Side-chain replacements in a nanobody against ribosomal protein S3ae

The binder covers a surface of 30S ribosomal protein S3ae, from a Candidatus Pacearchaeota archaeon, made up of helical segments, a short strand and neighbouring loops, one of them rich in lysine. All structures and changes in binding described here are computed, not measured.

Target sequence: MAEQSKKIVRKKFFDVSIPLTASKVKLYASNEQELNNRVANIDMTKNLKGKNVELKARIIYKDGKLDSELVSLIVLPSYIRRTMRRGIDYIEDSFKTSCKDAELIIKPFMITRNHISRNLRKEVRNATRKFLEGYSNIKTVKELFSELMTNKLQRSISLKVKKIYPLAFCEIRWIEVIGPPIKKKTEVQEEPVETTQ

Starting nanobody: QVQLQESGGGVVGPGGSLRLACAFSGRINDRWNMAWFRQTPGEERDFVAAINLNLGITSYGDFVEGRFTITRDNAKNTVNLQMNFLKPEDTADYYCAAESISSSSSEYDYWGQGTQVTVSS

Backbone model:
């Protein structure tokens, strides 16, 4: 006589590769379908020695294949606090923008070489935002994250802002994918007219 | 302390290939990014490529358009730049540079002497 009509489904670990890193994460679930759309947190402090960084990746299960995509990169407050010193000005911002394959929120953090006026800090902040809006628009999420991990993006901001006032420190303390891409309708370049059919 | 020496420059025809190498010594470790820059007379240095030594993550200047590849050779302590489909516009002095991964300055901490690349018919 069968007393147990229900089979117990055992959980096991699944390996998922994280883009741009040589890392895999182990995720615990009954099956691969269960992992779809989960968000994994990856502490990159040991991997990016000298920066305290946390990544988030969304798990994608499709057609029997388990994969992931990066959705956020956050520089931990402990690292930011180490850059703060008495007698220096810092500049922060937070704004939404689009890139080729996503809508983003970006939060830059900057320190100027010397004390500067409130008006000059505003100019630096506004120039940084304008640069990032234009720059991200021609890049993918993966490219932006790559450039953050090699300091290319931070250096590009610093060079742009140097025309206003030189920075002692420049970082993107927070970048996050918040939705699918939105096609910019206000971008009228050298193609203001749709070709008539 | 930290020394960078480029090699591999030369003269090549359009569409040709060159492989640059940057030998590094001293206390460069996993906490460093290394990069290639180029400069033509009278212009500012232009970013070519960078690599994070720990993760092997790379980035490229927009003008590269997939033609160049930066790699690390751990056995030889070199960072290499494979340059394919070279154009006359790629003619420049090419410099190797190194910086701490935590640096956010517009200037790299250490620079090599440079190697000349000339692309001409």
């Amino acid at each position: 006589m069968a007393e147990q009509s229900k089979k117990i489904v055992r959980k096991k670990f699944f390996d998922v590769s994280i883009p741009l890193t040589a890392s895999k994460v182990k995720l615990y679930a009954s099956n691969e379908q269960e992992l779809n759309n989960r968000v994994a947190n990856i502490d990159m402090t040991k991997n990016l020695k000298g920066k305290n960084v946390e990544l988030k990746a969304r798990i994608i299960y499709k057609d029997g294949k388990l994969d992931s995509e990066l959705v956020s990169l956050i520089v931990l407050p402990s690292y930011i606090r180490r850059t703060m010193r008495r007698g220096i000005d810092y500049i922060e911002d937070s704004f939404k923008t689009s890139c080729k394959d996503a809508e983003l929120i970006i939060k830059p953090f900057m320190i100027t070489r010397n004390h500067i006026s409130r008006n000059l800090r505003k100019e630096v902040r506004n120039a940084t935002r304008k640069f990032l809006e234009g720059y991200s628009n021609i890049k993918t999420v993966k490219e932006l994250f790559s450039e953050l991990m090699t300091n290319k993006l931070q250096r590009s901001i610093s060079l742009k802002v140097k025309k206003i006032y030189p920075l002692a420190f420049c970082e993107i303390r927070w970048i996050e994918v918040i939705g699918p891409p939105i096609k910019k309708k206000t971008e009228v370049q050298e193609e203001p007219v749709e070709t008539t059919q | 302390q930290v020394q960078l020496q480029e090699s591999g420059g030369g003269v090549v025809g359009p569409g040709g290939s060159l492989r640059l190498a940057c030998a590094f010594s001293g206390r460069i470790n996993d906490r460093w990014n290394m990069a290639w820059f180029r400069q033509t007379p009278g212009e500012e240095r232009d970013f070519v490529a960078a690599i994070n030594l720990n993760l092997g993550i790379t980035s490229y200047g927009d003008f590269v358009e997939g033609r160049f590849t930066i790699t690390r050779d751990n056995a030889k302590n070199t960072v290499n730049l494979q340059m394919n489909f070279l154009k006359p516009e790629d003619t420049a002095d090419y410099y190797c540079a190194a910086e701490s991964i935590s640096s956010s300055s517009s200037e790299y901490d250490y620079w090599g002497q440079g190697t000349q690349v000339t692309v001409s018919s």

Numbering is sequential along each chain and follows no antibody scheme. Every replacement is in the binder, and each candidate is compared with the parent, the best design up to that point.

(1) Arg31Asp/Ile57Leu changes CDR1 Arg31, which rests against target Lys49, and CDR2 Ile57, which packs against target Leu20, Ser146, Met149 and Thr150. The variant is predicted to bind more loosely. It cannot be placed reliably on the target, so its contacts are unknown, and either replacement could be responsible.

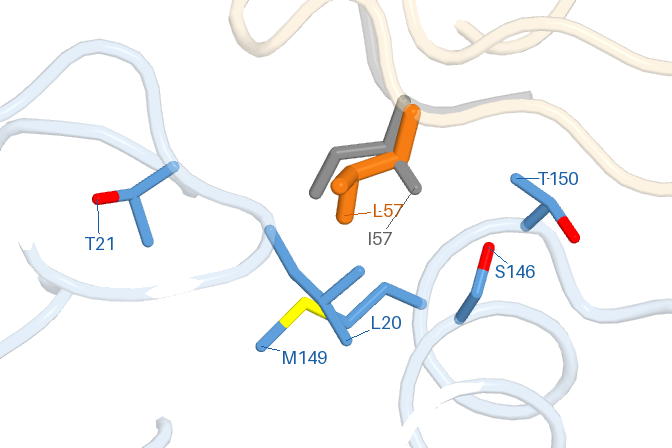
Ile57Leu beside target Leu20, Ser146, Met149 and Thr150, with the old side chain gray, the new one orange and target residues blue. Dashes in these pictures mark polar contacts in a single prediction; only those that persist from model to model count as bonds in the text.

(2) Asn54Leu/Ser105Glu alters CDR2 Asn54, which lies against target Asn47 and hydrogen-bonds to its backbone, and CDR3 Ser105, which grazes target Arg155. The target is expected to be bound far worse than by the parent, and no dependable arrangement emerges. Leucine cannot form the side-chain hydrogen bond and glutamate adds bulk and charge, but their effects are not separated.

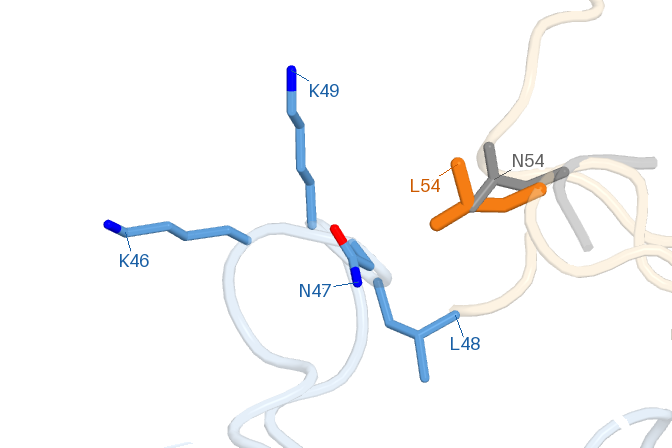
Asn54Leu with target Lys46, Asn47, Leu48 and Lys49.

(3) Ser59Arg replaces a CDR2 serine that sits against target Glu147, Thr150 and Lys152 and hydrogen-bonds to Thr150. The replacement severely impairs predicted binding and leaves the docking uncertain. Although arginine could in principle pair with Glu147, it is probably too long for this site and brings positive charge near Lys152.

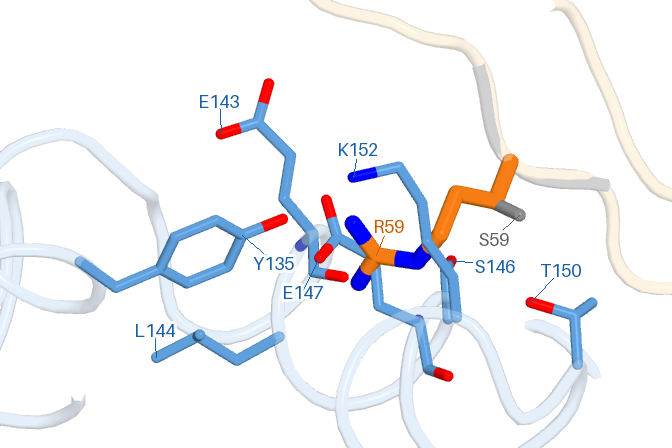
Ser59Arg, laid onto the parent's pose, with target Glu147, Thr150 and Lys152.

(4) Ile57Glu puts an acid where isoleucine meets target Leu20, Ser146, Met149 and Thr150. The modelled complex seems much more loosely bound and has no well-defined geometry. A likely reason is the cost of stripping water from a carboxylate beside nonpolar Leu20 and Met149.

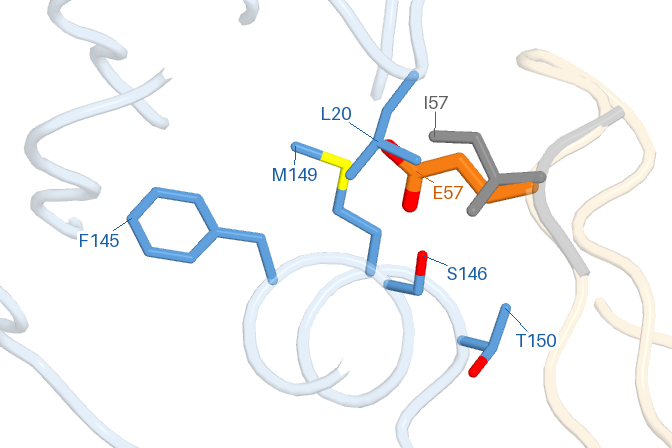
Ile57Glu, laid onto the parent's pose, with target Leu20, Ser146, Met149 and Thr150.

(5) Asn54Asp keeps the size of the residue bonded to the backbone of target Asn47 but changes its amide to a carboxylate. Against the parent, predicted binding is far worse, with no trustworthy placement. Aspartate cannot donate a hydrogen bond from its side chain, and its charge may be unwelcome near the loop's backbone carbonyls.

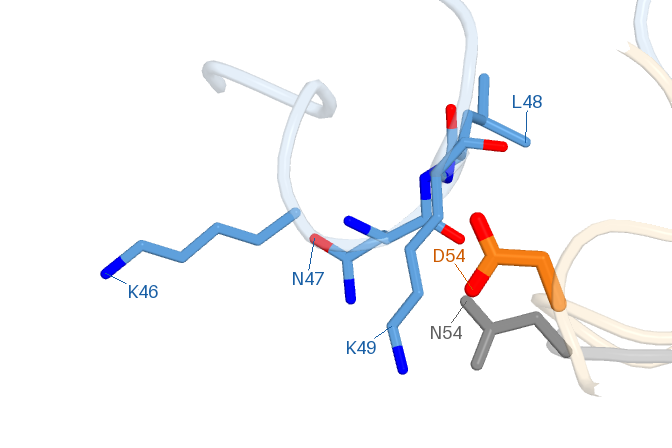
Asn54Asp, laid onto the parent's pose, with target Lys46 to Lys49.

(6) Leu55Phe/Ser59Thr enlarges CDR2 Leu55, which packs against target Met44, Asn47 and Leu48, and Ser59, the hydrogen-bond partner of target Thr150. The prediction is a large regression from the parent, and the binder's position is unresolved. Both replacements are conservative, so added bulk at either site may be the difficulty.

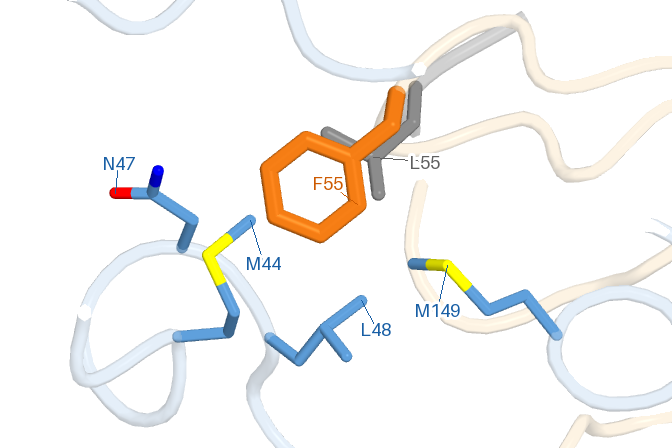
Leu55Phe with target Met44, Asn47, Leu48 and Met149.

(7) Ser59Arg/Ser103Arg changes the serine beside target Glu147, Thr150 and Lys152 together with CDR3 Ser103, whose backbone hydrogen-bonds to target Asn151. The variant is predicted to bind far more loosely, again without a reliable structure. Ser59Arg produces a large loss alone, so little can be concluded about Arg103 except that it offers no rescue.

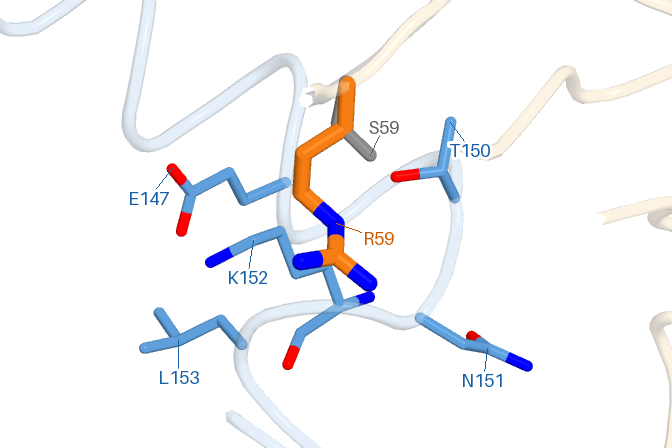
Ser59Arg, laid onto the parent's pose, with target Glu147, Thr150, Asn151 and Lys152.

(8) Thr58Leu/Ile101Thr alters CDR2 Thr58, in marginal contact with target Ser146 and Thr150, and CDR3 Ile101, which packs against target Leu48 and bonds through its backbone to target Asn151. The target is expected to be bound worse than by the parent, and the docking is unclear. Smaller, polar threonine may cover Leu48 less well, though Leu58 could also contribute.

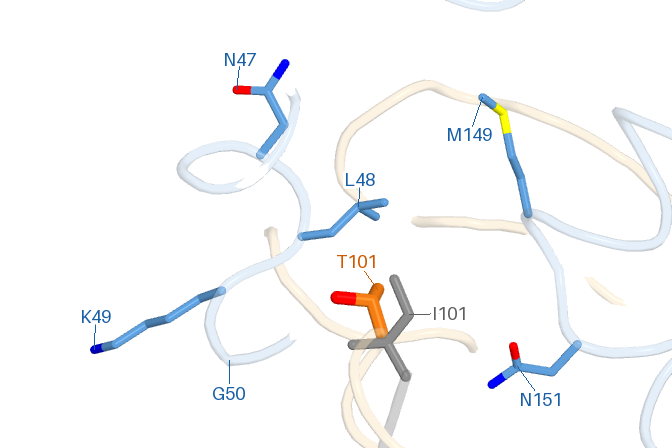
Ile101Thr with target Leu48, Lys49, Met149 and Asn151.

(9) Ser105Gly removes the side chain of a CDR3 residue that only brushes target Arg155. The replacement improves predicted binding, and this candidate becomes the parent. Gly105 lightly touches target Arg155 and Ser158, which hardly explains the gain. Glycine's backbone freedom may let the loop settle more comfortably.

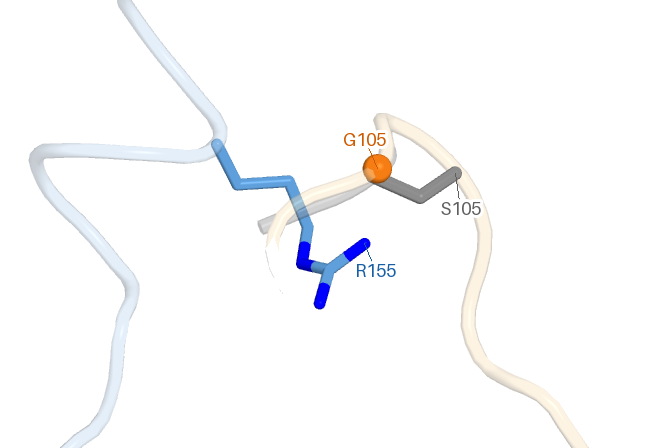
Ser105Gly beside target Arg155.

(10) Asn33His replaces a CDR1 asparagine that rests on target Thr150 and hydrogen-bonds to its backbone. The modelled complex seems far more loosely bound, and the binder has no settled position. Histidine can also form hydrogen bonds, but its larger, rigid ring probably cannot reproduce the amide's fit.

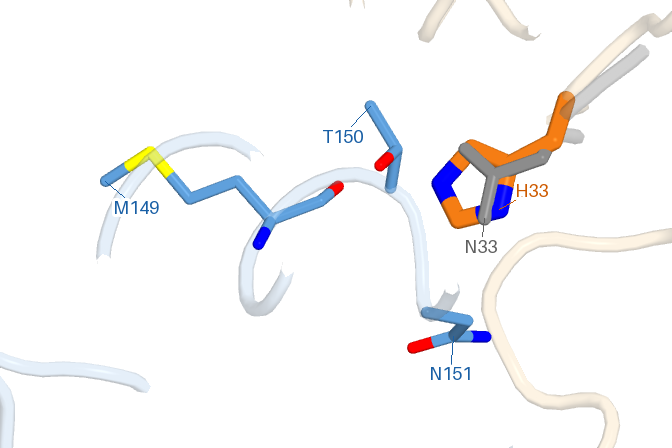
Asn33His with target Met149, Thr150 and Asn151.

(11) Ile57Val/Ser106Val shortens Ile57, which in this parent contacts target Leu20, Ser146 and Met149, and changes CDR3 Ser106, whose backbone bonds to target Arg155. Predicted binding is better than the parent's, and both replacements are carried forward.

Val57 keeps the same partners, while Val106 keeps the backbone bond and adds packing against target Ser158, Leu167, Ala168 and Phe169. Gly105 gains a backbone bond to Arg155. Lost are the bonds from Asn54 to target Asn47 and from Ile101 to target Asn151, and the contact of Ser102 with target Tyr79. Neither valine can be credited alone.

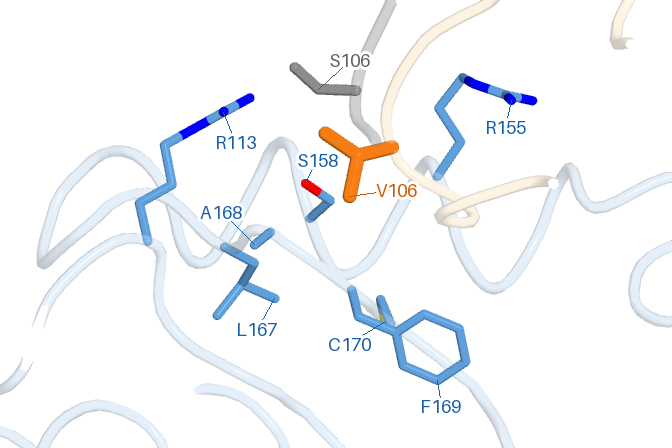
Ser106Val with target Arg155, Ser158, Leu167, Ala168 and Phe169.

(12) Ser103Thr adds a methyl group to a residue now only skimming target Tyr79, Asn151 and Phe169. The prediction shows essentially no change, and the parent is retained. Thr103 stays at the fringe of Tyr79 and Phe169, and binder Ser102 gains a backbone bond to Tyr79. The position seems too peripheral for a methyl group to matter.

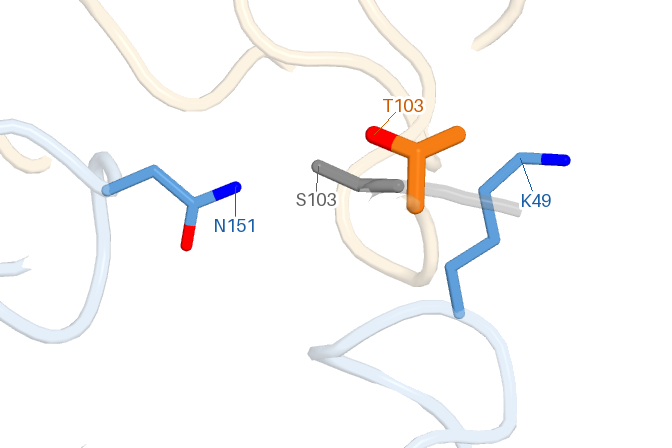
Ser103Thr with target Lys49 and Asn151.

(13) Trp32Tyr/Val106Phe changes CDR1 Trp32, which has no persistent target contact, and Val106, which lies on target Ser158 and Leu167 to Phe169 and bonds through its backbone to Arg155. The variant is predicted to bind more tightly and becomes the parent.

Tyr32 also makes no lasting contact. Phe106 extends the packing to target Cys170 but gives up the Arg155 bond, and Ser104 and Gly105 lose their backbone bonds to Cys170 and Arg155. Binder Asp30 gains a salt bridge with target Lys49, and Asn54 trades its packing on target Asn47 for the restored hydrogen bond. The gain could come from either replacement, including an indirect effect of Tyr32 on CDR1.

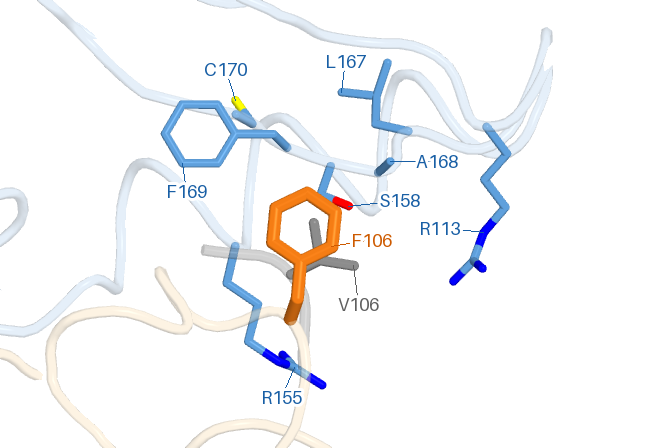
Val106Phe with target Arg155, Ser158 and Leu167 to Cys170.

(14) Phe106Ser removes the ring that covers target Ser158 and Leu167 to Cys170. The target is expected to be bound about as well as by the parent, which keeps its place. Ser106 makes no stable contact, and binder Ser104 no longer rests on target Gln154. The ring's extensive packing therefore appears to add little, hinting that Tyr32 matters in the preceding gain.

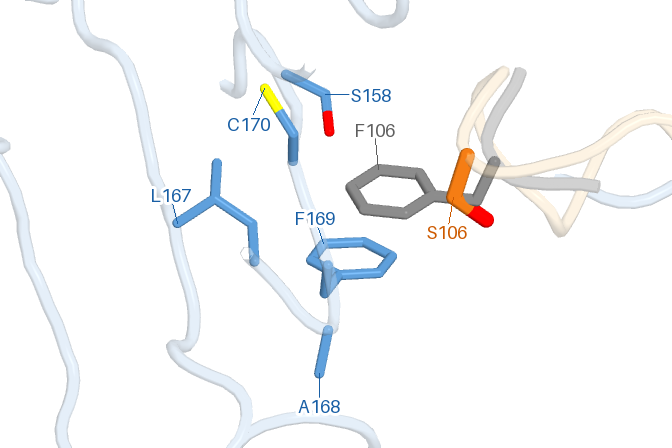
Phe106Ser with target Ser158 and Leu167 to Cys170.

(15) Val57Leu/Phe106Ser combines removal of the same ring with enlargement of Val57, which contacts target Leu20, Ser146 and Met149. The pair greatly impairs predicted binding. Leu57 keeps Leu20 and Met149 but loses Ser146, and Ser106 just reaches target Arg155. Binder Ser59 and Ile101 lose contact with target Glu147 and Lys49, respectively, while Ser104 exchanges its bond to target Lys51 for contacts with Phe169 and Cys170.

Because Phe106Ser alone is neutral, Leu57 is the probable cause, consistent with candidate 1. Leucine branches farther from the backbone than valine or isoleucine, a shape that seems to fit this site poorly.

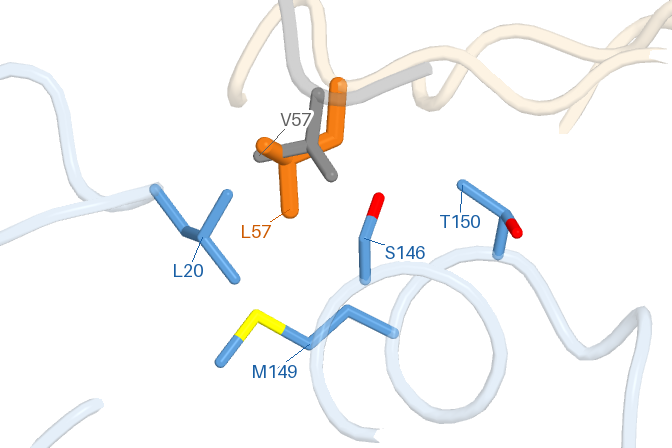
Val57Leu with target Leu20, Ser146, Met149 and Thr150.

(16) Asn52Leu/Ile101Tyr changes CDR2 Asn52, in faint contact with target Asn47, Leu48, Met149 and Thr150, and Ile101, which packs against target Leu48, Lys49 and Lys51 and bonds through its backbone to Asn151. The modelled complex seems more loosely bound, and the parent stands.

Leu52 packs against Met149 and Thr150. Tyr101 contacts Leu48, Lys51, Met149 and Asn151 and hydrogen-bonds to the Met149 backbone. Binder Ser59 gains packing on Thr150 and Asp62 a salt bridge with target Lys152, but Asp30 loses its salt bridge with Lys49 and Asn33 its packing on Thr150. One or both of the new side chains may displace CDR1.

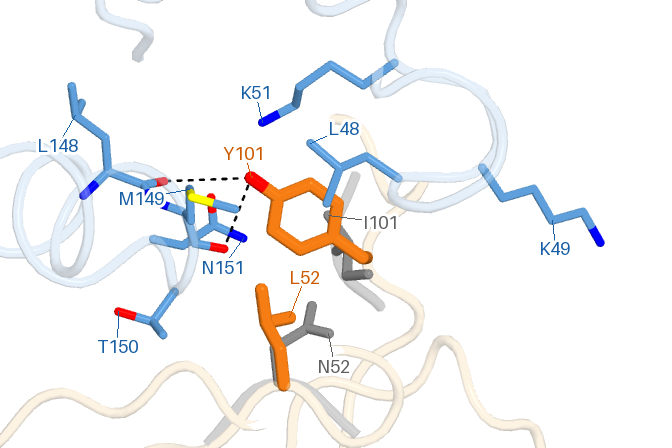
Asn52Leu/Ile101Tyr with target Leu48, Lys49, Lys51, Met149, Thr150 and Asn151.

The best design overall is candidate 13, which carries Trp32Tyr/Ile57Val/Ser105Gly/Ser106Phe relative to the start. It is predicted to bind far better than the starting nanobody, and its interface is modelled with confidence.

Final sequence: QVQLQESGGGVVGPGGSLRLACAFSGRINDRYNMAWFRQTPGEERDFVAAINLNLGVTSYGDFVEGRFTITRDNAKNTVNLQMNFLKPEDTADYYCAAESISSSGFEYDYWGQGTQVTVSS

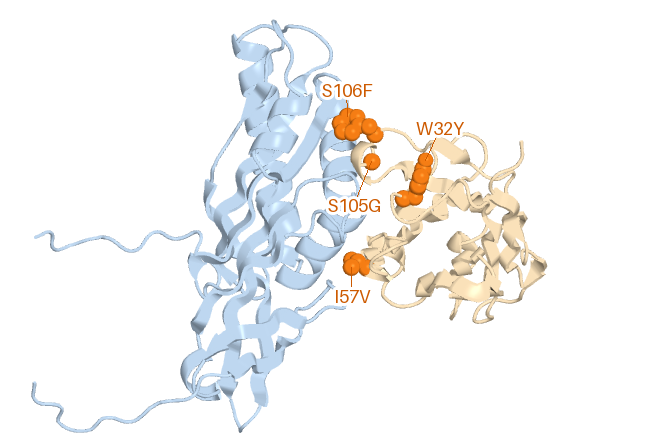
The whole final complex, with the target pale blue, the binder pale orange and side chains that differ from the start as orange spheres.

For this target, the predictions favor a close, compact fit around Met149 and Thr150 and along the loop containing Asn47 and Leu48. Binder position 57 suits a β-branched hydrophobic residue, valine or isoleucine, against target Leu20 and Met149. Asn33, Asn54 and Ser59 supply small, neutral hydrogen-bonding groups for target Thr150 and Asn47. Leu55 and Ile101 cover target Leu48 and are best kept aliphatic, although both are varied only alongside other replacements.

In the final model, binder Asp30 and Asp62 pair with target Lys49 and Lys139, and framework Phe37 and Phe47 rest on target Arg155 and Lys152, but none of these positions is tested. Glycine is favored over serine at binder position 105, and Tyr32 may help indirectly. Position 103 tolerates threonine, and position 106 accepts serine or phenylalanine about equally.

The predictions argue against charge at binder positions 54, 57 and 59, leucine at 57, and histidine at 33. They also show that added contacts alone are a poor guide to a better design.